# Editing an antibody Fv against a Corynebacterium DUF4258 protein

The binder covers a patch of strands and loops on a DUF4258 domain-containing protein from Corynebacterium. One part of the patch is a strand presenting arginine, phenylalanine and proline in a row, and another is an acidic loop.

Target sequence: MTSELVLTAHARRRMRQRGISQNEILQVLRDPETRFPGKSPGTTQYRKKLGNVICVVAVDDEYPWKIVTVFSVEEGF

Starting antibody Fv: VH: EVQLQESGPGLVKPSQSLSLTCTVTGYTITRRAEWNWLRQLPGNKLEWMGYIYSNGLTSYNPSLKRRISITRDTSKNQFFLQLNSVTTEDTATYYCARSEPKYGFGMDYWGQGTSVTVSS VL: DIQMTQTTSSLSASLGDRVTISCRASQDVYKFLNWYQQKPDGTVKLLIYYASKLQSGVPSRFSGSGSGTDYSLTISNLDQDDIATYFCQQTFYFPATFGGGTKLEIK

Structure prediction before any mutation:
């Protein structure tokens, strides 16, 4: 079972800016603590506390996961 | 229009595996939705067991994570529950249900439920 | 796991009455709170989602309210068809969790 991400240049830039690794994104998507509808139609935001709370927005119904953006917050689910 | 129906054996011996099928009509299971398994234990205790998402990825209740597997057959429009190493504490009515982000992940369609007894 | 508490396990009322069923979450669930009706034959129907939004096909005499940790379901003009057990559910945190149910009987 190979798990893959589709990362745009934008998503890769956000990962560098925020210090978020592909492994952290996969941990969030494979075992989220919360999820709710994303701002854009057809997307979902997933969150998991991995130190800070890592937030991943992915396109619905796609595999490999297409990542729209990533960010982190210090607290709150 | 959307209909879900559980099927499978009603009696399972301890230490064996429980296998159930949910057959979906009126909606294609690869369309945006979560396909859930739930159970109602004695005392009205409803428990979410896990789901398979329309893209094929799964999420499981941590309490069952080592014993549960949810899979699907998109060609038959069906998804499946396997619960390994059952005990009498797994005696329950089992439900399949659909949820989707639009309804706050509320489960808007349920199967009728199937009773499963785990007994020697 | 988030504990969902329905302190009233059983409720008896008369036709035409207005009843309120309470549900408390062990922490904020940000209005990801649903209400279900389970008929005596075991069939389950979504009534209210996102704390207060009425599901299509559900009579308007059902309503939901609340935020934070405290939520309620109100049934107005109680009808014979409302004999059921009512469950709340939170869907914000994994695993999704349910209240213990409130059984409604008509005198």

All structures and binding effects here are computed, not measured. Binder residues carry H: for the heavy chain or L: for the light chain, and target residues have no prefix. Numbering runs sequentially along each chain rather than following an antibody scheme. Each round makes one edit to the baseline, the best design so far.

## Round 1: L:F94H

Checked in silico, L:F94H looks like a large downgrade. In CDR-L3, L:F94 rests against P32, E33, T34 and R35, and its backbone hydrogen-bonds to that of E33. With histidine there is no reliable model of the complex, so the new contacts are unknown. A polar ring may be a poor fit for this site. The baseline stays.

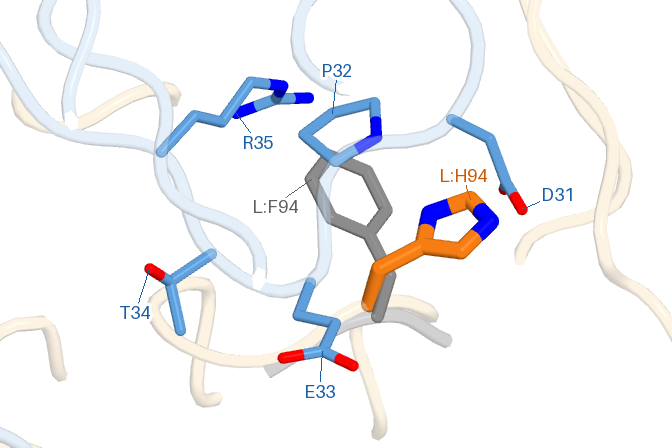
L:F94H beside target residues D31 to R35, with the old side chain gray, the new one orange and the target's residues blue. Only one of the repeated predictions is pictured each time, with dashes for its possible hydrogen bonds; a bond that most other predictions lack is treated as absent in the text.

## Round 2: H:E34H

The predicted change in binding for H:E34H is a large decrease. H:E34, in CDR-H1, forms a salt bridge with R35, and the variant cannot be placed on the target with confidence. Histidine is mostly neutral, so the loss of the arginine's charge partner is a plausible cause. The glutamate is kept.

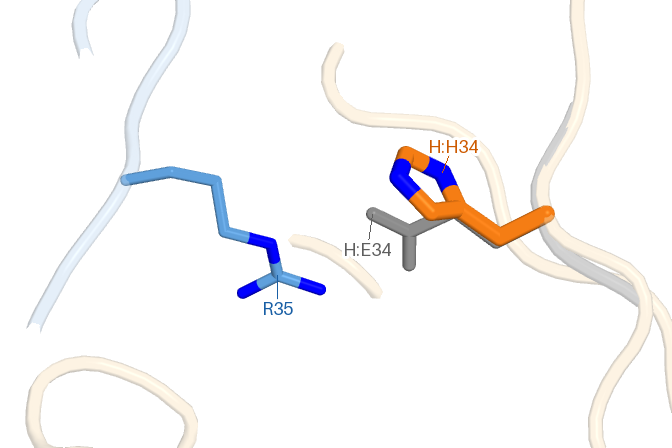
H:E34H and R35, with the variant laid onto the earlier design's pose.

## Round 3: L:Y30E

Following L:Y30E, the target is expected to be bound less well than by the baseline. L:Y30, in CDR-L1, only grazes F77, and glutamate makes no lasting contact. A charge may be unwelcome near that nonpolar ring, though so faint a contact explains little. The edit is dropped.

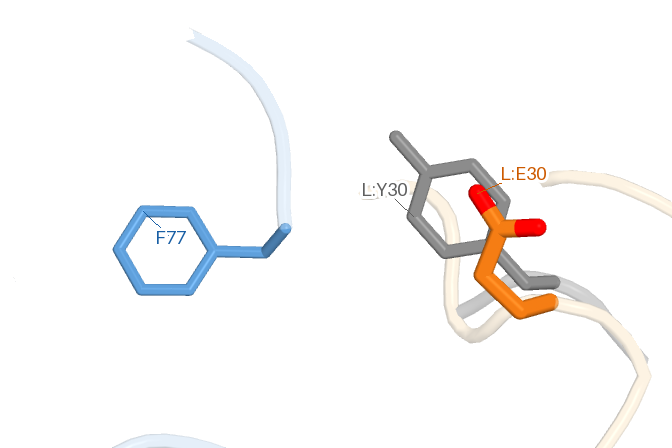
L:Y30E shown with the target's F77.

## Round 4: H:R32N

The likely effect of H:R32N is stronger predicted binding. In CDR-H1, asparagine gives up the arginine's salt bridge with D60 but still lies against D60 and D61 and keeps the backbone hydrogen bond to D61. Nearby, H:Y53 gains a hydrogen bond to the backbone of D61 and H:N55 meets Y63, while H:F105 loses touch with P37. The shorter side chain may let the heavy chain settle better against the acidic loop. H:R32N joins the baseline.

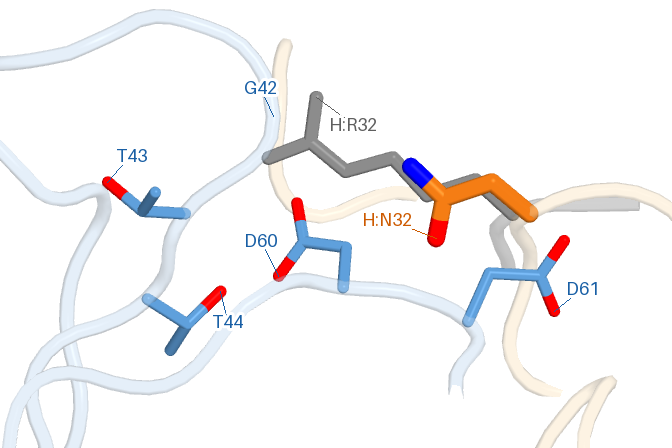
H:R32N with D60, D61 and the stretch from G42 to T44.

## Round 5: L:T91W

L:T91W probably makes a worse binder, according to the prediction. In the baseline, this CDR-L3 threonine just brushes R35, whereas tryptophan presses against it. H:Y103 and H:F105 gain contact with P37 and L:F94 with E33, while H:N55 leaves Y63. These mostly added contacts do not explain the decline, although the bulky ring could be crowding R35. The threonine stays.

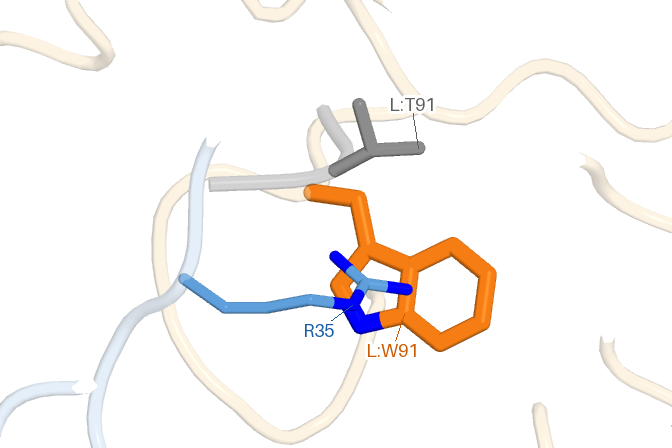
L:T91W next to the target's R35.

## Round 6: L:F94V

With L:F94V, the modelled interface is likely about as good as the baseline's. Valine loses the ring's contacts with P32, T34 and R35, but it touches E33 and preserves the backbone hydrogen bond to it. Taken with round 1, this suggests that nonpolar character matters more here than a ring does. The baseline is unchanged.

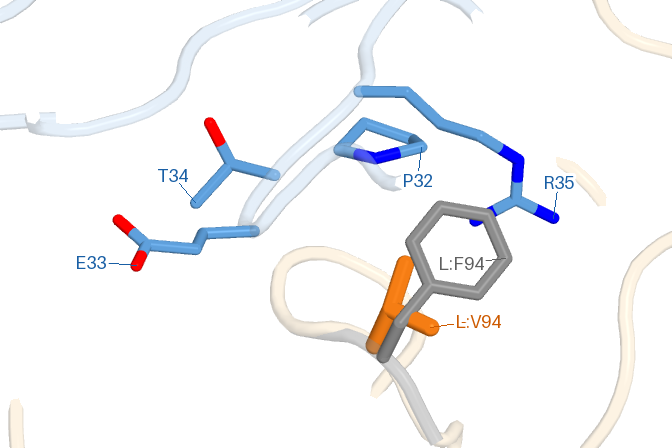
L:F94V alongside P32, E33, T34 and R35.

## Round 7: H:F105Y

Checked in silico, H:F105Y looks like an upgrade. The CDR-H3 phenylalanine covers R35 and F36, and tyrosine extends that coverage to P37. L:F92 gains a backbone hydrogen bond to T34, and L:F94 gains contact with E33. In exchange, H:Y53 loses its bond to the D61 backbone, L:F32 leaves F36 and L:Y93 leaves T34. The slightly longer side chain may span the strand better. H:F105Y is carried forward with H:R32N.

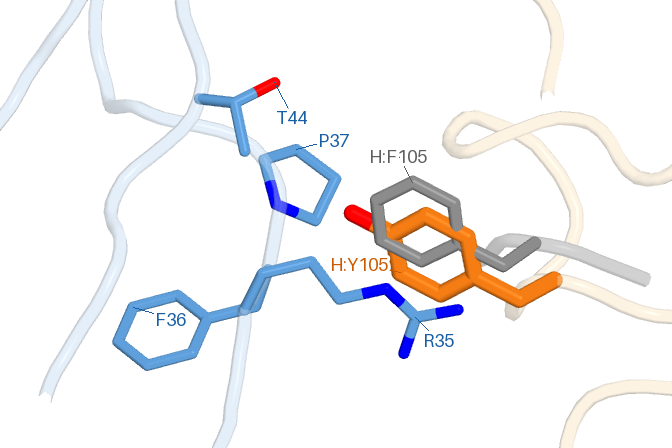
H:F105Y with R35, F36, P37 and T44.

## Round 8: H:S54H

For H:S54H, the computed change in binding is a steep drop. In CDR-H2, serine hydrogen-bonds to D61, while histidine leans on D61 and bonds to the backbone of D60. L:F32 regains F36, but H:N32 loses its backbone bond to D61, H:N55 its contact with D61, and L:Y93 its contact with F77. The larger side chain seems to disturb its neighbours' fit around the acidic loop. The serine remains.

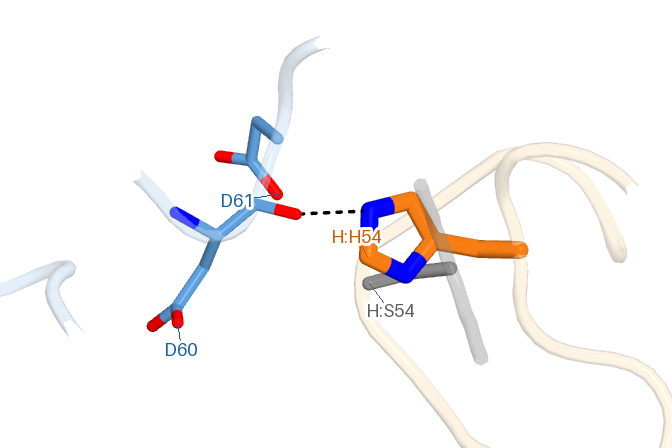
H:S54H beside D60 and D61.

## Round 9: H:R31K

Following H:R31K, the target is predicted to be bound about as well as by the baseline. At this CDR-H1 position, both side chains are positively charged and only skim D61, so little changes at the interface. The edit is not adopted.

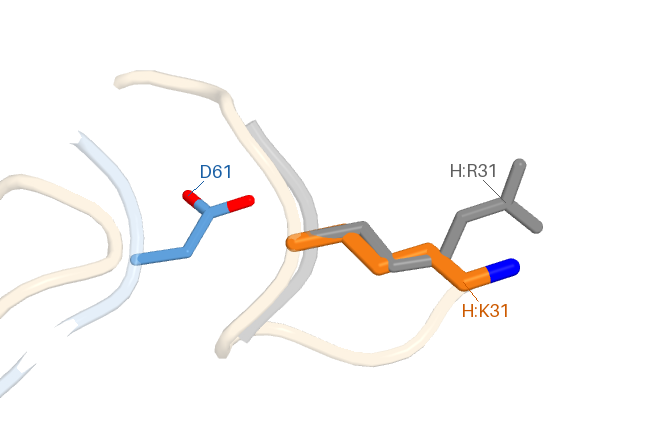
H:R31K shown with the target's D61.

## Round 10: L:F92D

The expected effect of L:F92D is much weaker binding. L:F92, in CDR-L3, lies against T34 and F36 and makes a backbone hydrogen bond to T34. The aspartate variant yields no trustworthy bound arrangement. A short, charged side chain is presumably a poor substitute for a ring beside nonpolar F36. The baseline keeps phenylalanine.

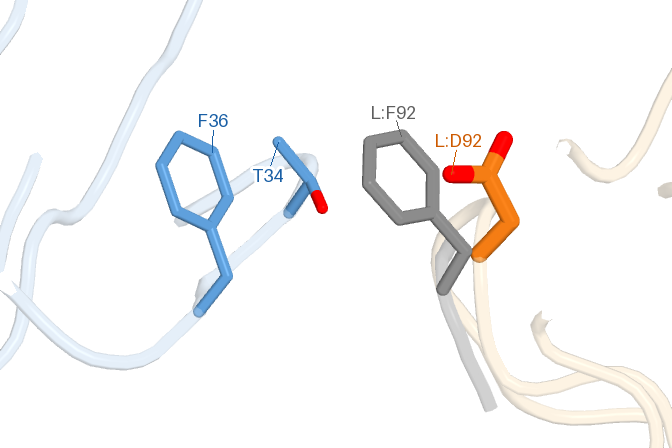
L:F92D with T34 and F36, the variant superimposed on the earlier design's pose.

## Round 11: H:Y53Q

H:Y53Q is probably a neutral change, as modelled. The CDR-H2 tyrosine hydrogen-bonds to D60, and glutamine bonds to Y46 instead. One polar contact may offset the other, or neither may contribute much. The baseline holds.

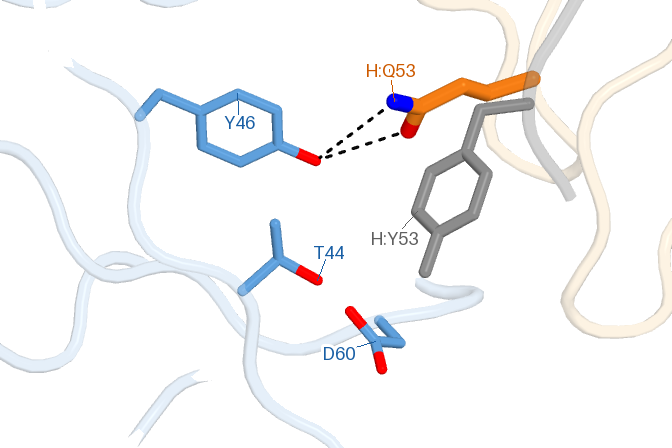
H:Y53Q among T44, Y46 and D60.

## Round 12: H:T30I

The computed interface with H:T30I is likely on a par with the baseline's. Threonine and isoleucine both make only glancing contact with D61, which suggests that this CDR-H1 position is too peripheral for the swap to matter. The edit is set aside.

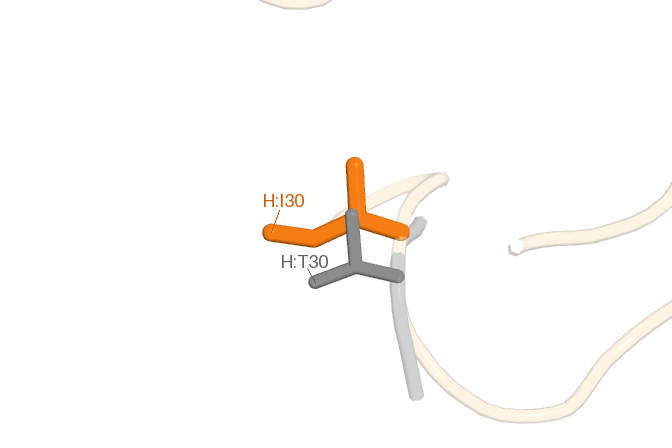
H:T30I, with no target residue close enough to be drawn.

## Round 13: H:Y53F

Checked in silico, H:Y53F looks like an improvement. Removing the hydroxyl ends the hydrogen bond to D60, and the ring now rests against that residue. Its neighbours gain hydrogen bonds to the target's backbone: H:S54 to D60, and H:N55 to both V59 and D60. Glutamine also gives up the original bond without penalty, so that bond appears dispensable, and the plain ring may let CDR-H2 sit more snugly. H:Y53F enters the baseline.

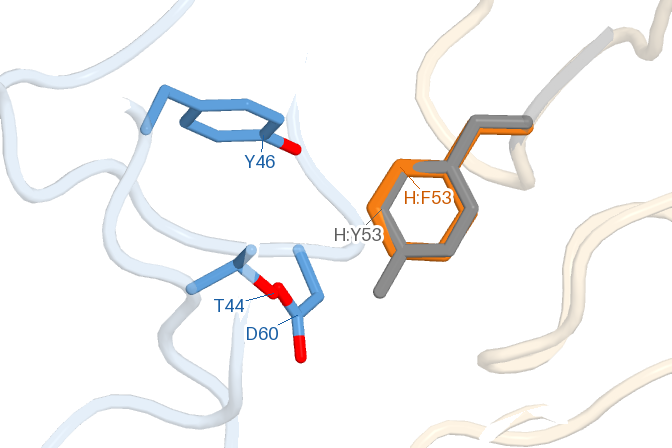
H:Y53F among T44, Y46 and D60.

## Round 14: H:Y105H

The predicted change in binding for H:Y105H is a sharp decrease. Tyrosine spans R35, F36 and P37, whereas histidine leaves the binder's placement uncertain. Its smaller, more polar ring probably cannot cover the strand as phenylalanine or tyrosine does. The tyrosine stays.

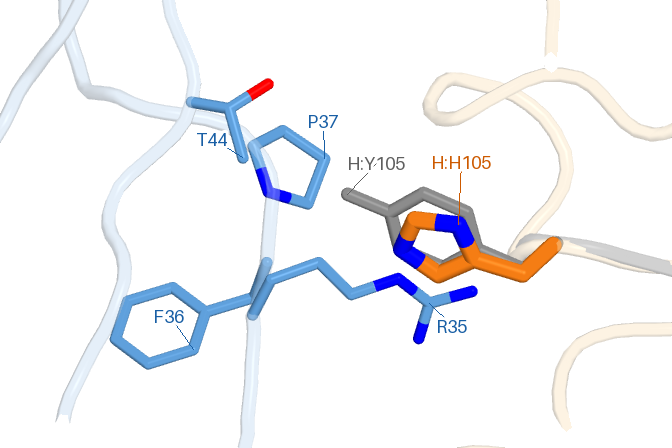
H:Y105H with R35, F36, P37 and T44, the variant laid onto the earlier design's pose.

## Round 15: H:Y105S

Following H:Y105S, the target is expected to be bound far less well than by the baseline. Serine holds none of the tyrosine's contacts with R35, F36 and P37, and the binder shifts. L:Y93 picks up T34, but H:N32 loses its contact with D60 and its hydrogen bonds to D60 and D61. The large ring may therefore help position the whole heavy chain. The edit is discarded.

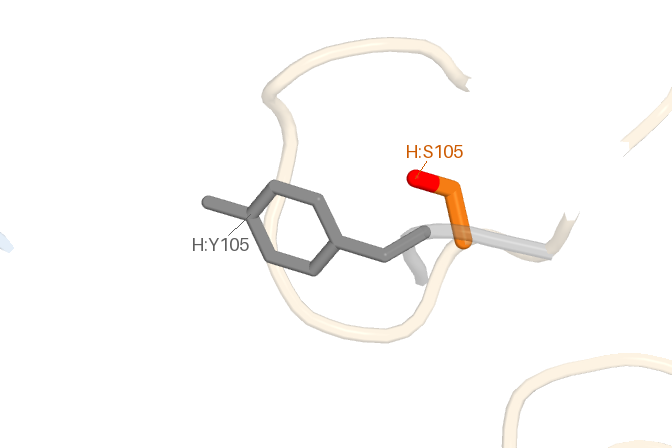
H:Y105S, with the old binder laid onto the new pose and no target residue near enough to draw.

## Round 16: L:Y30F

The likely effect of L:Y30F is that predicted binding gets neither stronger nor weaker. Phenylalanine grazes F77 just as tyrosine does. Together with round 3, this suggests that the hydroxyl is unimportant and that a ring suits the position better than a negative charge. The baseline stands.

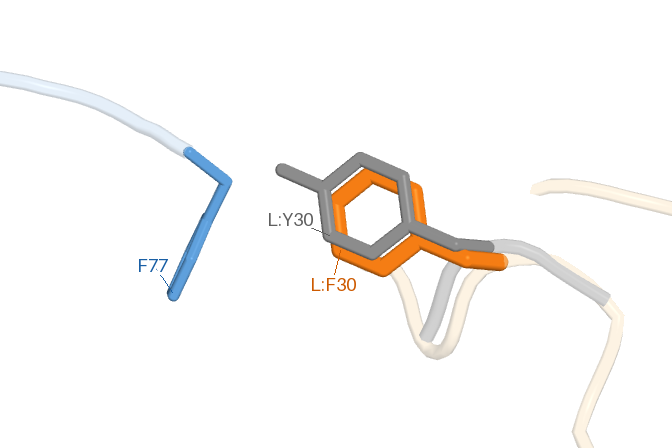
L:Y30F shown with the target's F77.

## The final design

The best design carries H:R32N/H:Y53F/H:F105Y and an unchanged light chain. It is predicted to bind far better than the starting Fv, and its interface is modelled with confidence.

Final sequences: VH: EVQLQESGPGLVKPSQSLSLTCTVTGYTITRNAEWNWLRQLPGNKLEWMGYIFSNGLTSYNPSLKRRISITRDTSKNQFFLQLNSVTTEDTATYYCARSEPKYGYGMDYWGQGTSVTVSS VL: DIQMTQTTSSLSASLGDRVTISCRASQDVYKFLNWYQQKPDGTVKLLIYYASKLQSGVPSRFSGSGSGTDYSLTISNLDQDDIATYFCQQTFYFPATFGGGTKLEIK

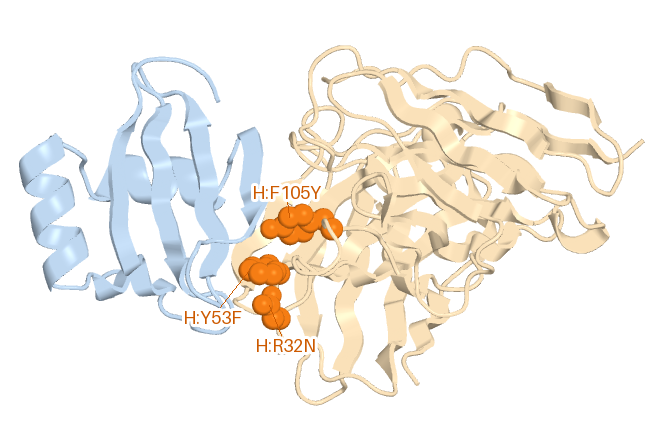
The whole final complex, with the target pale blue, the binder pale orange and the side chains that differ from the start as orange spheres.

## What this target wants

Along the strand from E33 to P37, the predictions favor broad, largely nonpolar side chains around one charge pair, H:E34 with R35. That means a large aromatic ring at H:105, with tyrosine the best tried, phenylalanine at L:92, and phenylalanine or valine at L:94.

At the acidic loop, they favor neutral side chains and hydrogen bonds, many involving backbone: asparagine over arginine at H:32, phenylalanine at H:53 and a small serine at H:54. H:N55 bonds to this loop too, H:L57 lies against L29, Y46 and W65, and H:K65 pairs with D31, though no round tests those three.

The predictions argue against histidine at H:34, H:54, H:105 or L:94, serine at H:105, tryptophan at L:91, and acidic residues at L:30 or L:92. The milder swaps at the rim, at H:30, H:31 and L:30, leave predicted binding about where it is.